# Reading a binder interface on a GNAT family acetyltransferase

A phenylalanine on a β-strand marked the centre of this site on a GNAT family acetyltransferase from Lachnospiraceae. Its ring formed a hydrophobic patch with a leucine and another phenylalanine, and an 86-residue minibinder was modelled against it.

Target sequence: MIDRHSLLALNFYKKSPFTGSDGNMRYRVEKIEFPIPDTEDEKEVKLQATIWPGPFAFAKTDEEKMTRQTADFSEEGLCALVDWLNEKQPEF

Starting binder: GKGEEIAYEIVESPEYYALAEIELGDFYLIAARDKKSGNYYIFAFPTKSKNGKVYRLEIDSKVKSAAQALLMYADKVIKKFLEENQ

Predicted complex (target, then binder):
């Protein structure tokens, strides 16, 4: 089971992704940005978790094997991703 | 080769179960468990490796999580790499 301590502090994700494993599930948590509609240069920042079957590296895994979930860039968002990861882990 | 290739070799090695990985500064750090011994290690190597050198530090299995272990030992393992490879 993944708990909040399995993931790093929110500020870490401002600069870098984190990749971890739970059983045969590998996962990556990272910041994503996308443009805010009807603004010139403003971007919305979110967290994204990606999961795929182990033992494979993120960069070498076919996109078709990946599943993703987004959440707000916040402590609550990280906790929501932990819940989602645990919901998905039994499928691996 | 590049550090990415070294990361792939460790992550996909039948010898190790890769627990966690981060990129910190100019380094990849990977926490892994050796499947045969059960020992825990942190590997450190440059993201832009020219010679394929890797430092492996054995760590205490009592840390709360692999992610916390990476942060706890990051400065030490990077320093060790630099002492032995520069």
């Amino acid at each position: 089971m993944i708990d909040r301590h399995s993931l790093l502090a929110l500020n870490f994700y401002k600069k870098s992704p984190f990749t971890g494993s739970d059983g045969n599930m590998r996962y990556r948590v990272e910041k994503i940005e996308f443009p805010i509609p009807d603004t010139e240069d403003e971007k919305e920042v979110k967290l994204q978790a990606t999961i795929w079957p182990g033992p494979f590296a993120f960069a070498k895994t076919d996109e078709e094997k990946m599943t993703r979930q987004t959440a707000d860039f916040s402590e609550e968002g990280l906790c929501a991703l932990v819940d989602w990861l645990n919901e998905k882990q039994p499928e691996f | 080769g590049k550090g990415e290739e070294i990361a792939y070799e460790i992550v996909e090695s039948p010898e190790y179960y890769a627990l966690a990985e981060i990129e910190l500064g100019d380094f990849y750090l990977i926490a892994a468990r050796d499947k045969k011994s059960g020992n825990y290690y942190i590997f450190a190597f440059p993201t832009k490796s020219k010679n394929g050198k890797v430092y492996r530090l054995e760590i205490d299995s009592k840390v709360k999580s692999a992610a916390q272990a990476l942060l706890m030992y990051a400065d030490k393992v990077i320093k060790k790499f630099l002492e032995e490879n520069q």

Every structure and outcome here reflected a computational prediction of the interface, and nothing was measured at the bench.

The central phenylalanine was target F18, and its companions were L8 and F12. The binder covered them with A20 and I22 from its first strand and A67 and L71 from its second helix. Binder L19 and E21 paired backbone to backbone with target S21 and T19. On one flank, binder Y8, V11 and E12, in the first helix, met the target loop from F56 to K60. On the other, binder S65 reached target H5.

Each mutant was built from the best design so far, called the reference, and compared with it. The starting binder was the first reference.

## The paired strand and its neighbours

Y17H with A67M came out far behind in the prediction. In the reference, binder Y17 lay against target S21 and G23 and hydrogen-bonded to the G23 backbone, while binder A67 rested on target L8 and F18. The mutant could not be placed reliably. Histidine may have been too short for that bond, or methionine too long for the patch.

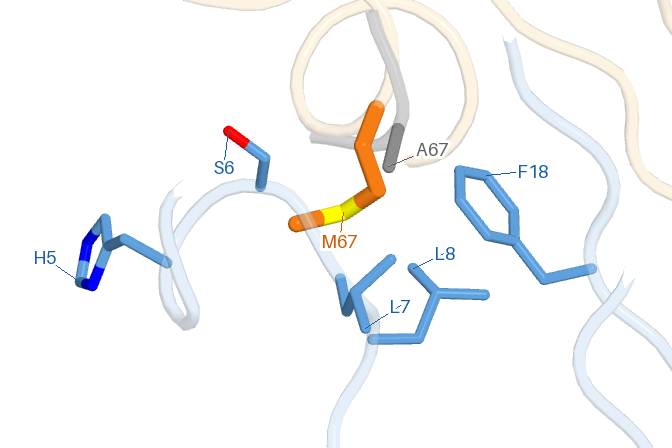
A67M near target L8 and F18, with the old side chain in gray, the new one in orange and target residues in blue. Here and below, any dashes link polar atoms that lie close in one sampled model; the discussion ignores those that don't recur across predictions.

A18V with K64Q was predicted to impair binding. The binder's new valine kept the backbone hydrogen bond to target S21, and its glutamine gave up a marginal contact with target H5. Farther away, binder Y8 lost target A59 and K60, and binder V11 lost target A57. The bulkier valine may have nudged the first helix, although neither mutation was tested alone.

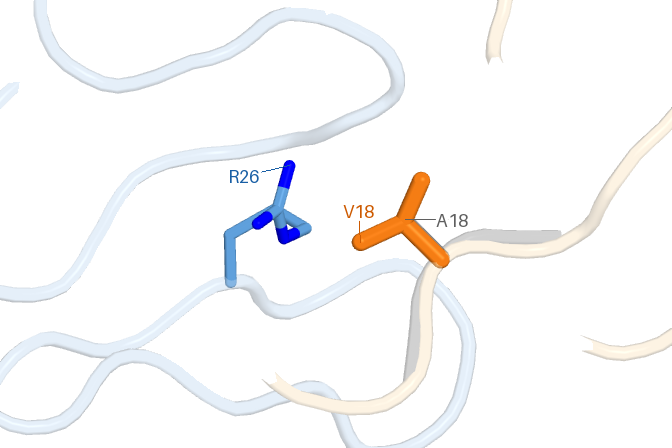
A18V beside target R26.

The mutant carrying V11Q and I22K fell far behind the reference. Binder V11 had touched target A57, and binder I22 had nestled against target F12 and F18. No dependable arrangement was found after the change. Both mutations put polar groups at nonpolar contacts, and burying a lysine charge on the hydrophobic patch was plausibly costly.

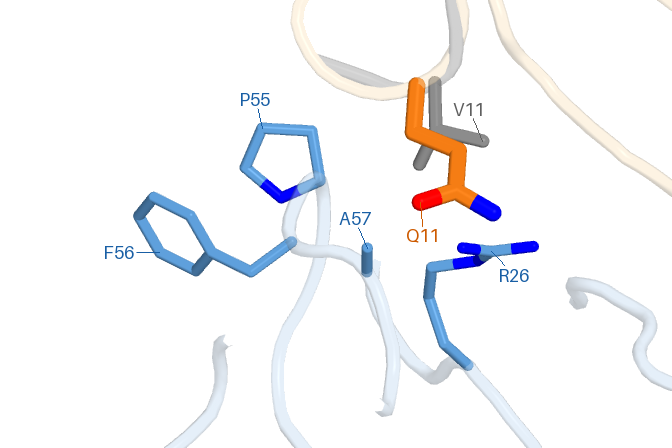
V11Q overlaid on the reference pose, with target R26, P55, F56 and A57.

Combining V11I with F45L was predicted to impair binding severely, and the complex became uncertain. Isoleucine added just one carbon to the binder side chain facing target A57. Binder F45, in the third strand, had made no stable contact with the target. The contacts did not explain so large an effect, though F45 may have supported the binder's own fold.

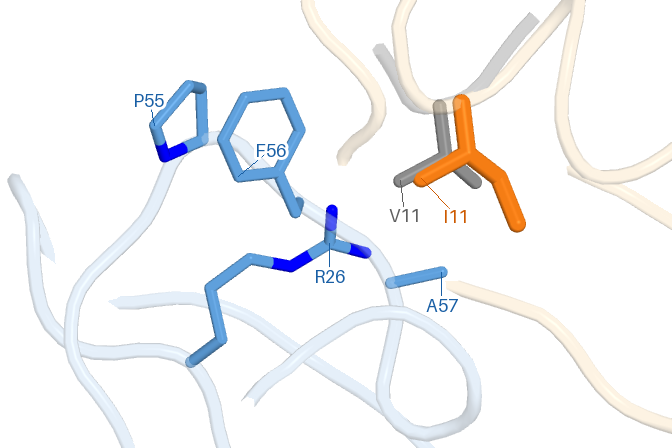
V11I beside target R26, P55, F56 and A57.

A20S and K64L together came out far behind. Binder A20 had set its methyl group against target F18, whereas binder K64, in a loop, had only grazed target H5. The mutant had no convincing placement. A serine hydroxyl pressed against a ring might have lost its water without gaining a good hydrogen-bond partner, but the leucine could also have contributed.

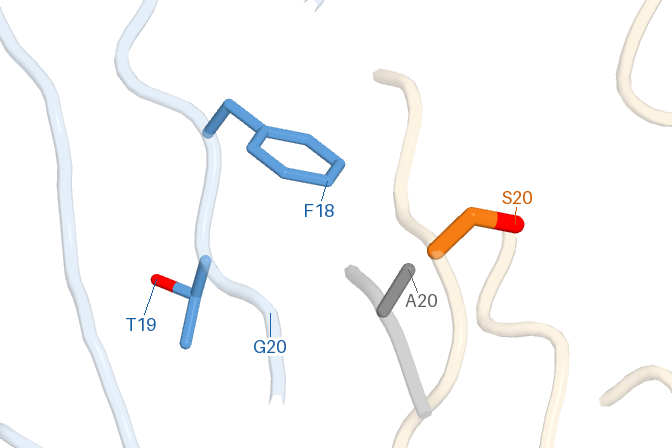
A20S superimposed on the reference pose, with target F18, T19 and G20.

## The helices and the strand between them

The prediction put Y8R with A67D far behind the reference. Binder Y8 had spread its ring over target A57, A59 and K60, and binder A67 had faced target L8 and F18. With no trustworthy pose, chemistry offered the only clues. Arginine might have been repelled by target K60, and aspartate would have brought a charge into a hydrophobic setting.

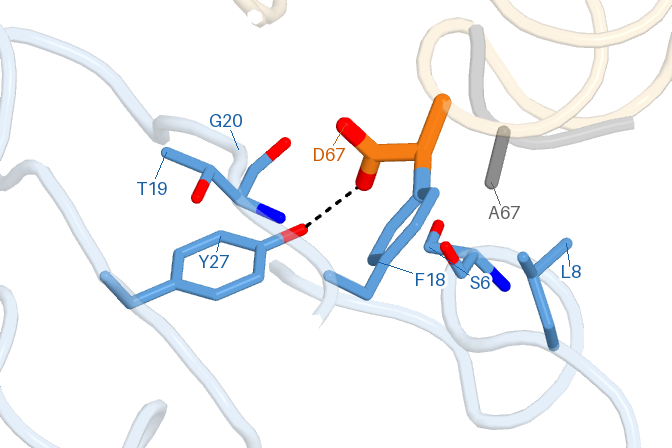
A67D among target S6, L8, F18 and Y27.

L19Q with S65Q was predicted to impair binding greatly. Binder L19 had paired with target S21 through the backbone, and binder S65 had hydrogen-bonded to the backbone of target H5. The mutant's position was unresolved. Glutamine retained the backbone groups needed for pairing, so the cause may have been a less stable binder strand or too long a side chain at position 65.

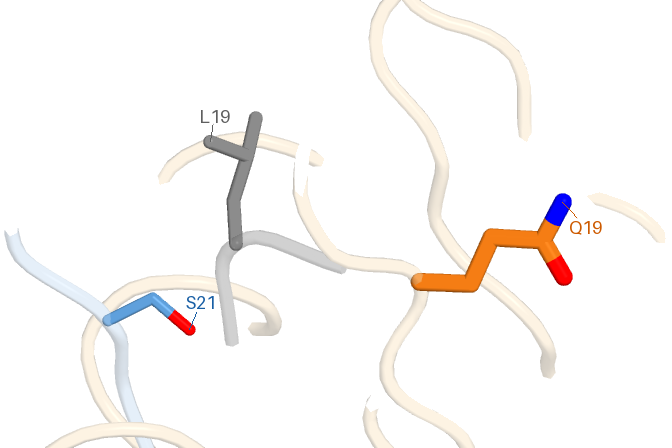
L19Q laid over the reference pose, next to target S21.

Y8E paired with Q68L also landed far behind in the prediction. Binder Y8 had covered part of the target loop, while binder Q68, in the second helix, had merely brushed target H5, L7 and L8. No reliable complex emerged. Glutamate might have attracted target K60, but like arginine it lacked the broad ring that probably suited this surface.

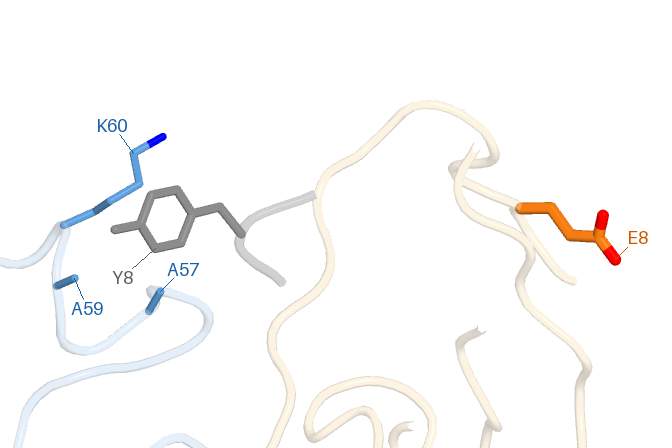
Y8E overlaid on the reference pose, with target A57, A59 and K60.

A large predicted impairment followed A20I with I22V. Both binder positions had touched target F18, and position 22 had also reached target F12. The mutant stayed hydrophobic yet could not be docked with confidence. Shape therefore seemed to matter as well as polarity: isoleucine may have crowded position 20, or valine may have left a gap at 22.

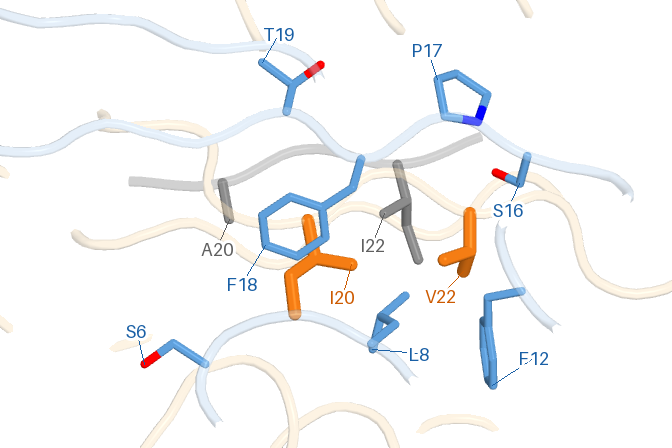
A20I and I22V around target L8, F12 and F18.

E21F with A67F came out far behind. Besides pairing with target T19 and lying against it, binder E21 had formed a salt bridge with target R26, which phenylalanine could not make. The ring replacing binder A67 had to fit where a methyl group had met target L8 and F18. Either change could have explained the lack of a credible pose.

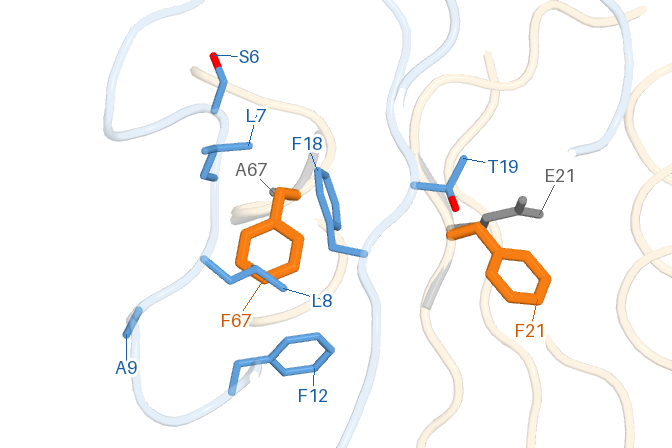
E21F and A67F superimposed on the reference pose, near target L8, F12, F18 and T19.

V11Y together with E21V was predicted to impair binding sharply, leaving no dependable contacts to inspect. Valine is usually comfortable in a strand, but at binder position 21 it offered no charge for target R26. Tyrosine at binder position 11 may also have been too large for the space against target A57.

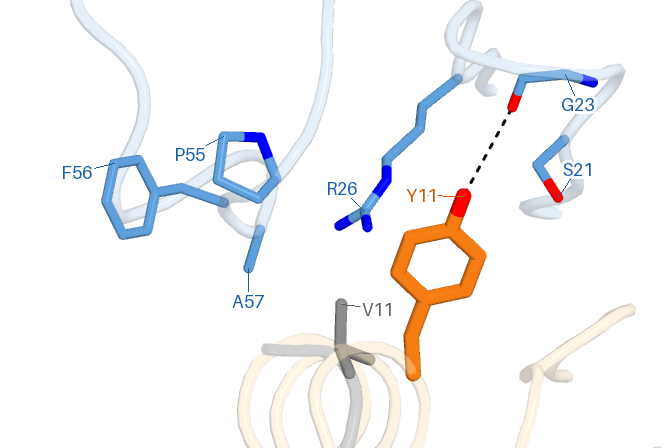
V11Y near target S21, R26, F56 and A57.

The L19N and A67M mutant trailed far behind in the prediction, without a well-defined placement. Asparagine tends to favor strands less than leucine does, which may have weakened the pairing with target S21. Methionine again added bulk facing target L8 and F18. Every enlargement of binder A67 had fared badly, suggesting a tight space, although each had come with another mutation.

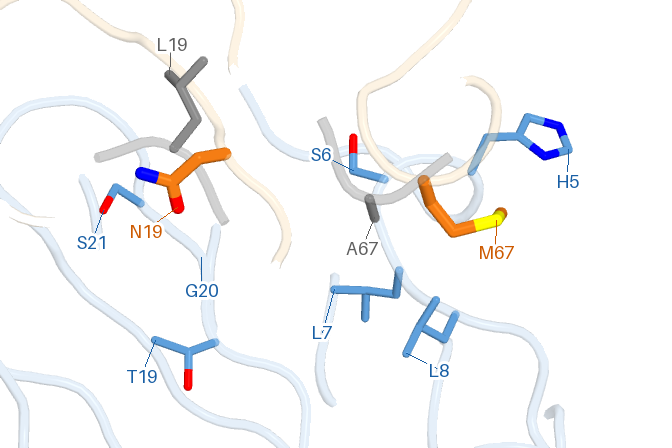
A67M and L19N with target H5, L8, T19 and S21.

## The loop contacts and the hydrophobic patch

E12I with K64N came out far behind the reference. Binder E12 had leaned on target F56, hydrogen-bonded to the A57 backbone and formed a salt bridge with K60. Binder K64 had scarcely reached target H5. The mutant could not be positioned reliably, and losing the carboxylate seemed the likelier cause, since the isoleucine side chain could supply neither polar interaction.

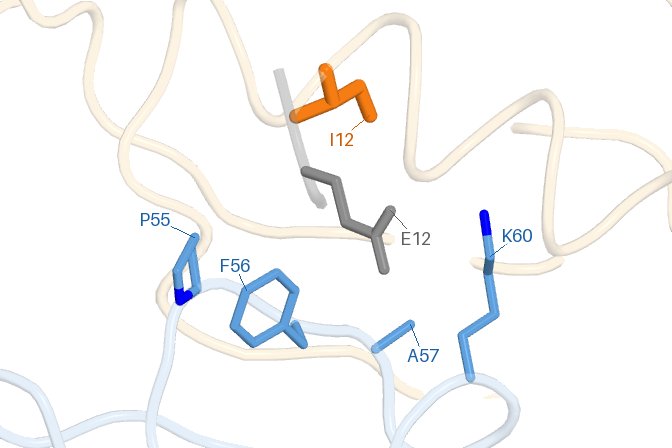
E12I laid over the reference pose, with target P55, F56, A57 and K60.

I22M with S65R was predicted to impair binding heavily. Binder I22 had presented a compact, branched surface to target F12 and F18, and binder S65 had sat close to the target H5 backbone. Both replacements were longer and more flexible, and may have fitted poorly. The modelled complex was too uncertain to separate their effects.

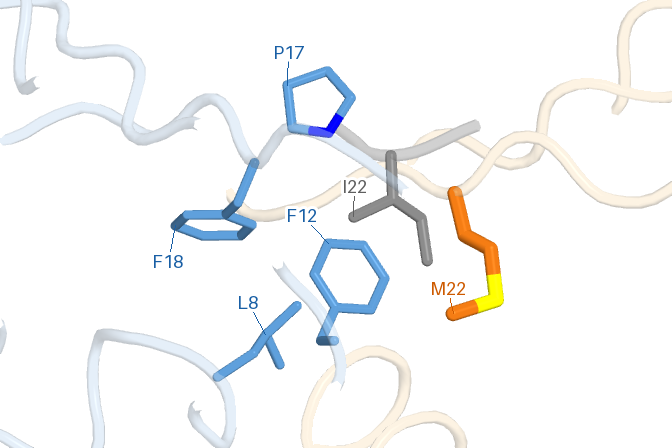
I22M overlaid on the reference pose, with target L8, F12, P17 and F18.

I22Y with S65T came out ahead in the prediction and became the new reference. Binder Y22 kept the contacts with target F12 and F18 and extended to L8. Binder T65 preserved the hydrogen bond to the target H5 backbone and added packing against H5 and S6, presumably through its extra methyl group. The backbone hydrogen bond from binder E23 to target S16 was lost. Either mutation, or both, could have produced the gain.

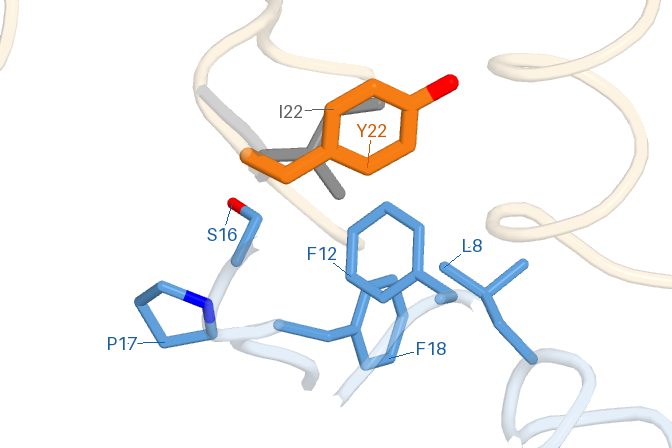
I22Y beside target L8, F12, S16 and F18.

Made on that reference, V11I with Y22I was predicted to improve binding, and this mutant became the reference in turn, with T65 retained. Binder I11 touched target A57 as valine had, perhaps filling the space more fully. The restored binder I22 met target F12 and F18 but no longer L8, so the tyrosine's extra reach appeared dispensable. V11I had earlier fared badly alongside F45L, which now cast suspicion on F45L, although the two mutants also differed at position 65.

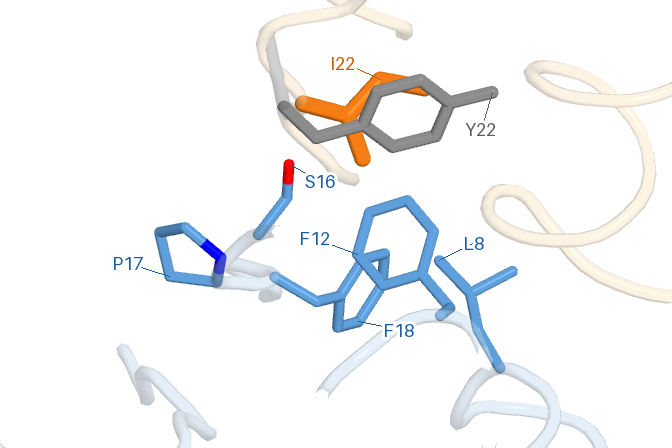
Y22I beside target L8, F12, S16 and F18.

A66P with F81Y came out behind this reference, and neither mutation was kept. Both binder positions lay in the second helix, with no stable target contact before or after. The one loss was distant: binder Y17 stopped packing against target G23. A subtle shift in the binder's fold was possible, but the local contacts offered no explanation.

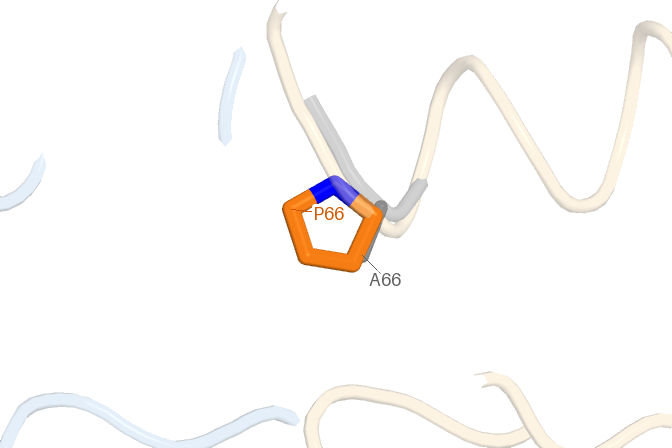
A66P, with no target residue near enough to be drawn.

## The whole interface

The best design was the starting binder with V11I and S65T, position 22 having returned to isoleucine. It came out far ahead of the start, with a confidently predicted interface.

Final binder: GKGEEIAYEIIESPEYYALAEIELGDFYLIAARDKKSGNYYIFAFPTKSKNGKVYRLEIDSKVKTAAQALLMYADKVIKKFLEENQ

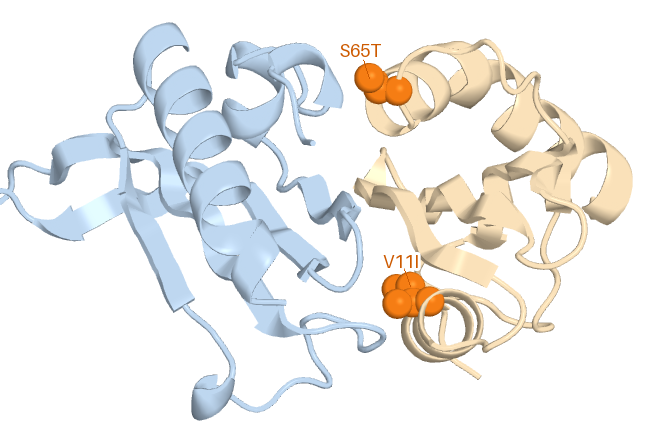
The final complex, with the target in pale blue, the binder in pale orange and the side chains changed by V11I and S65T as orange spheres.

The predictions favored a binder strand paired with target T19 and S21, with L19 retained, Y17 reaching target G23 and a glutamate at position 21 for target R26. Over the target's L8, F12 and F18 patch, they favored alanine at binder positions 20 and 67, leucine at 71 and isoleucine at 22, where tyrosine was also accommodated.

At the target loop from F56 to K60, the favored binder offered an aromatic ring at position 8, a branched aliphatic side chain at 11 and a glutamate at 12. Beside target H5 and S6, it placed a small hydroxyl-bearing residue at 65, threonine in the best design.

Because mutations came in pairs, these preferences remained inferences. Taken together, the predictions argued against charged or small polar groups on the hydrophobic patch, added bulk at binder positions 20 and 67, and long side chains at 65. They also discouraged removing either salt-bridging glutamate, or altering residues such as binder F45 that may have held the fold in shape.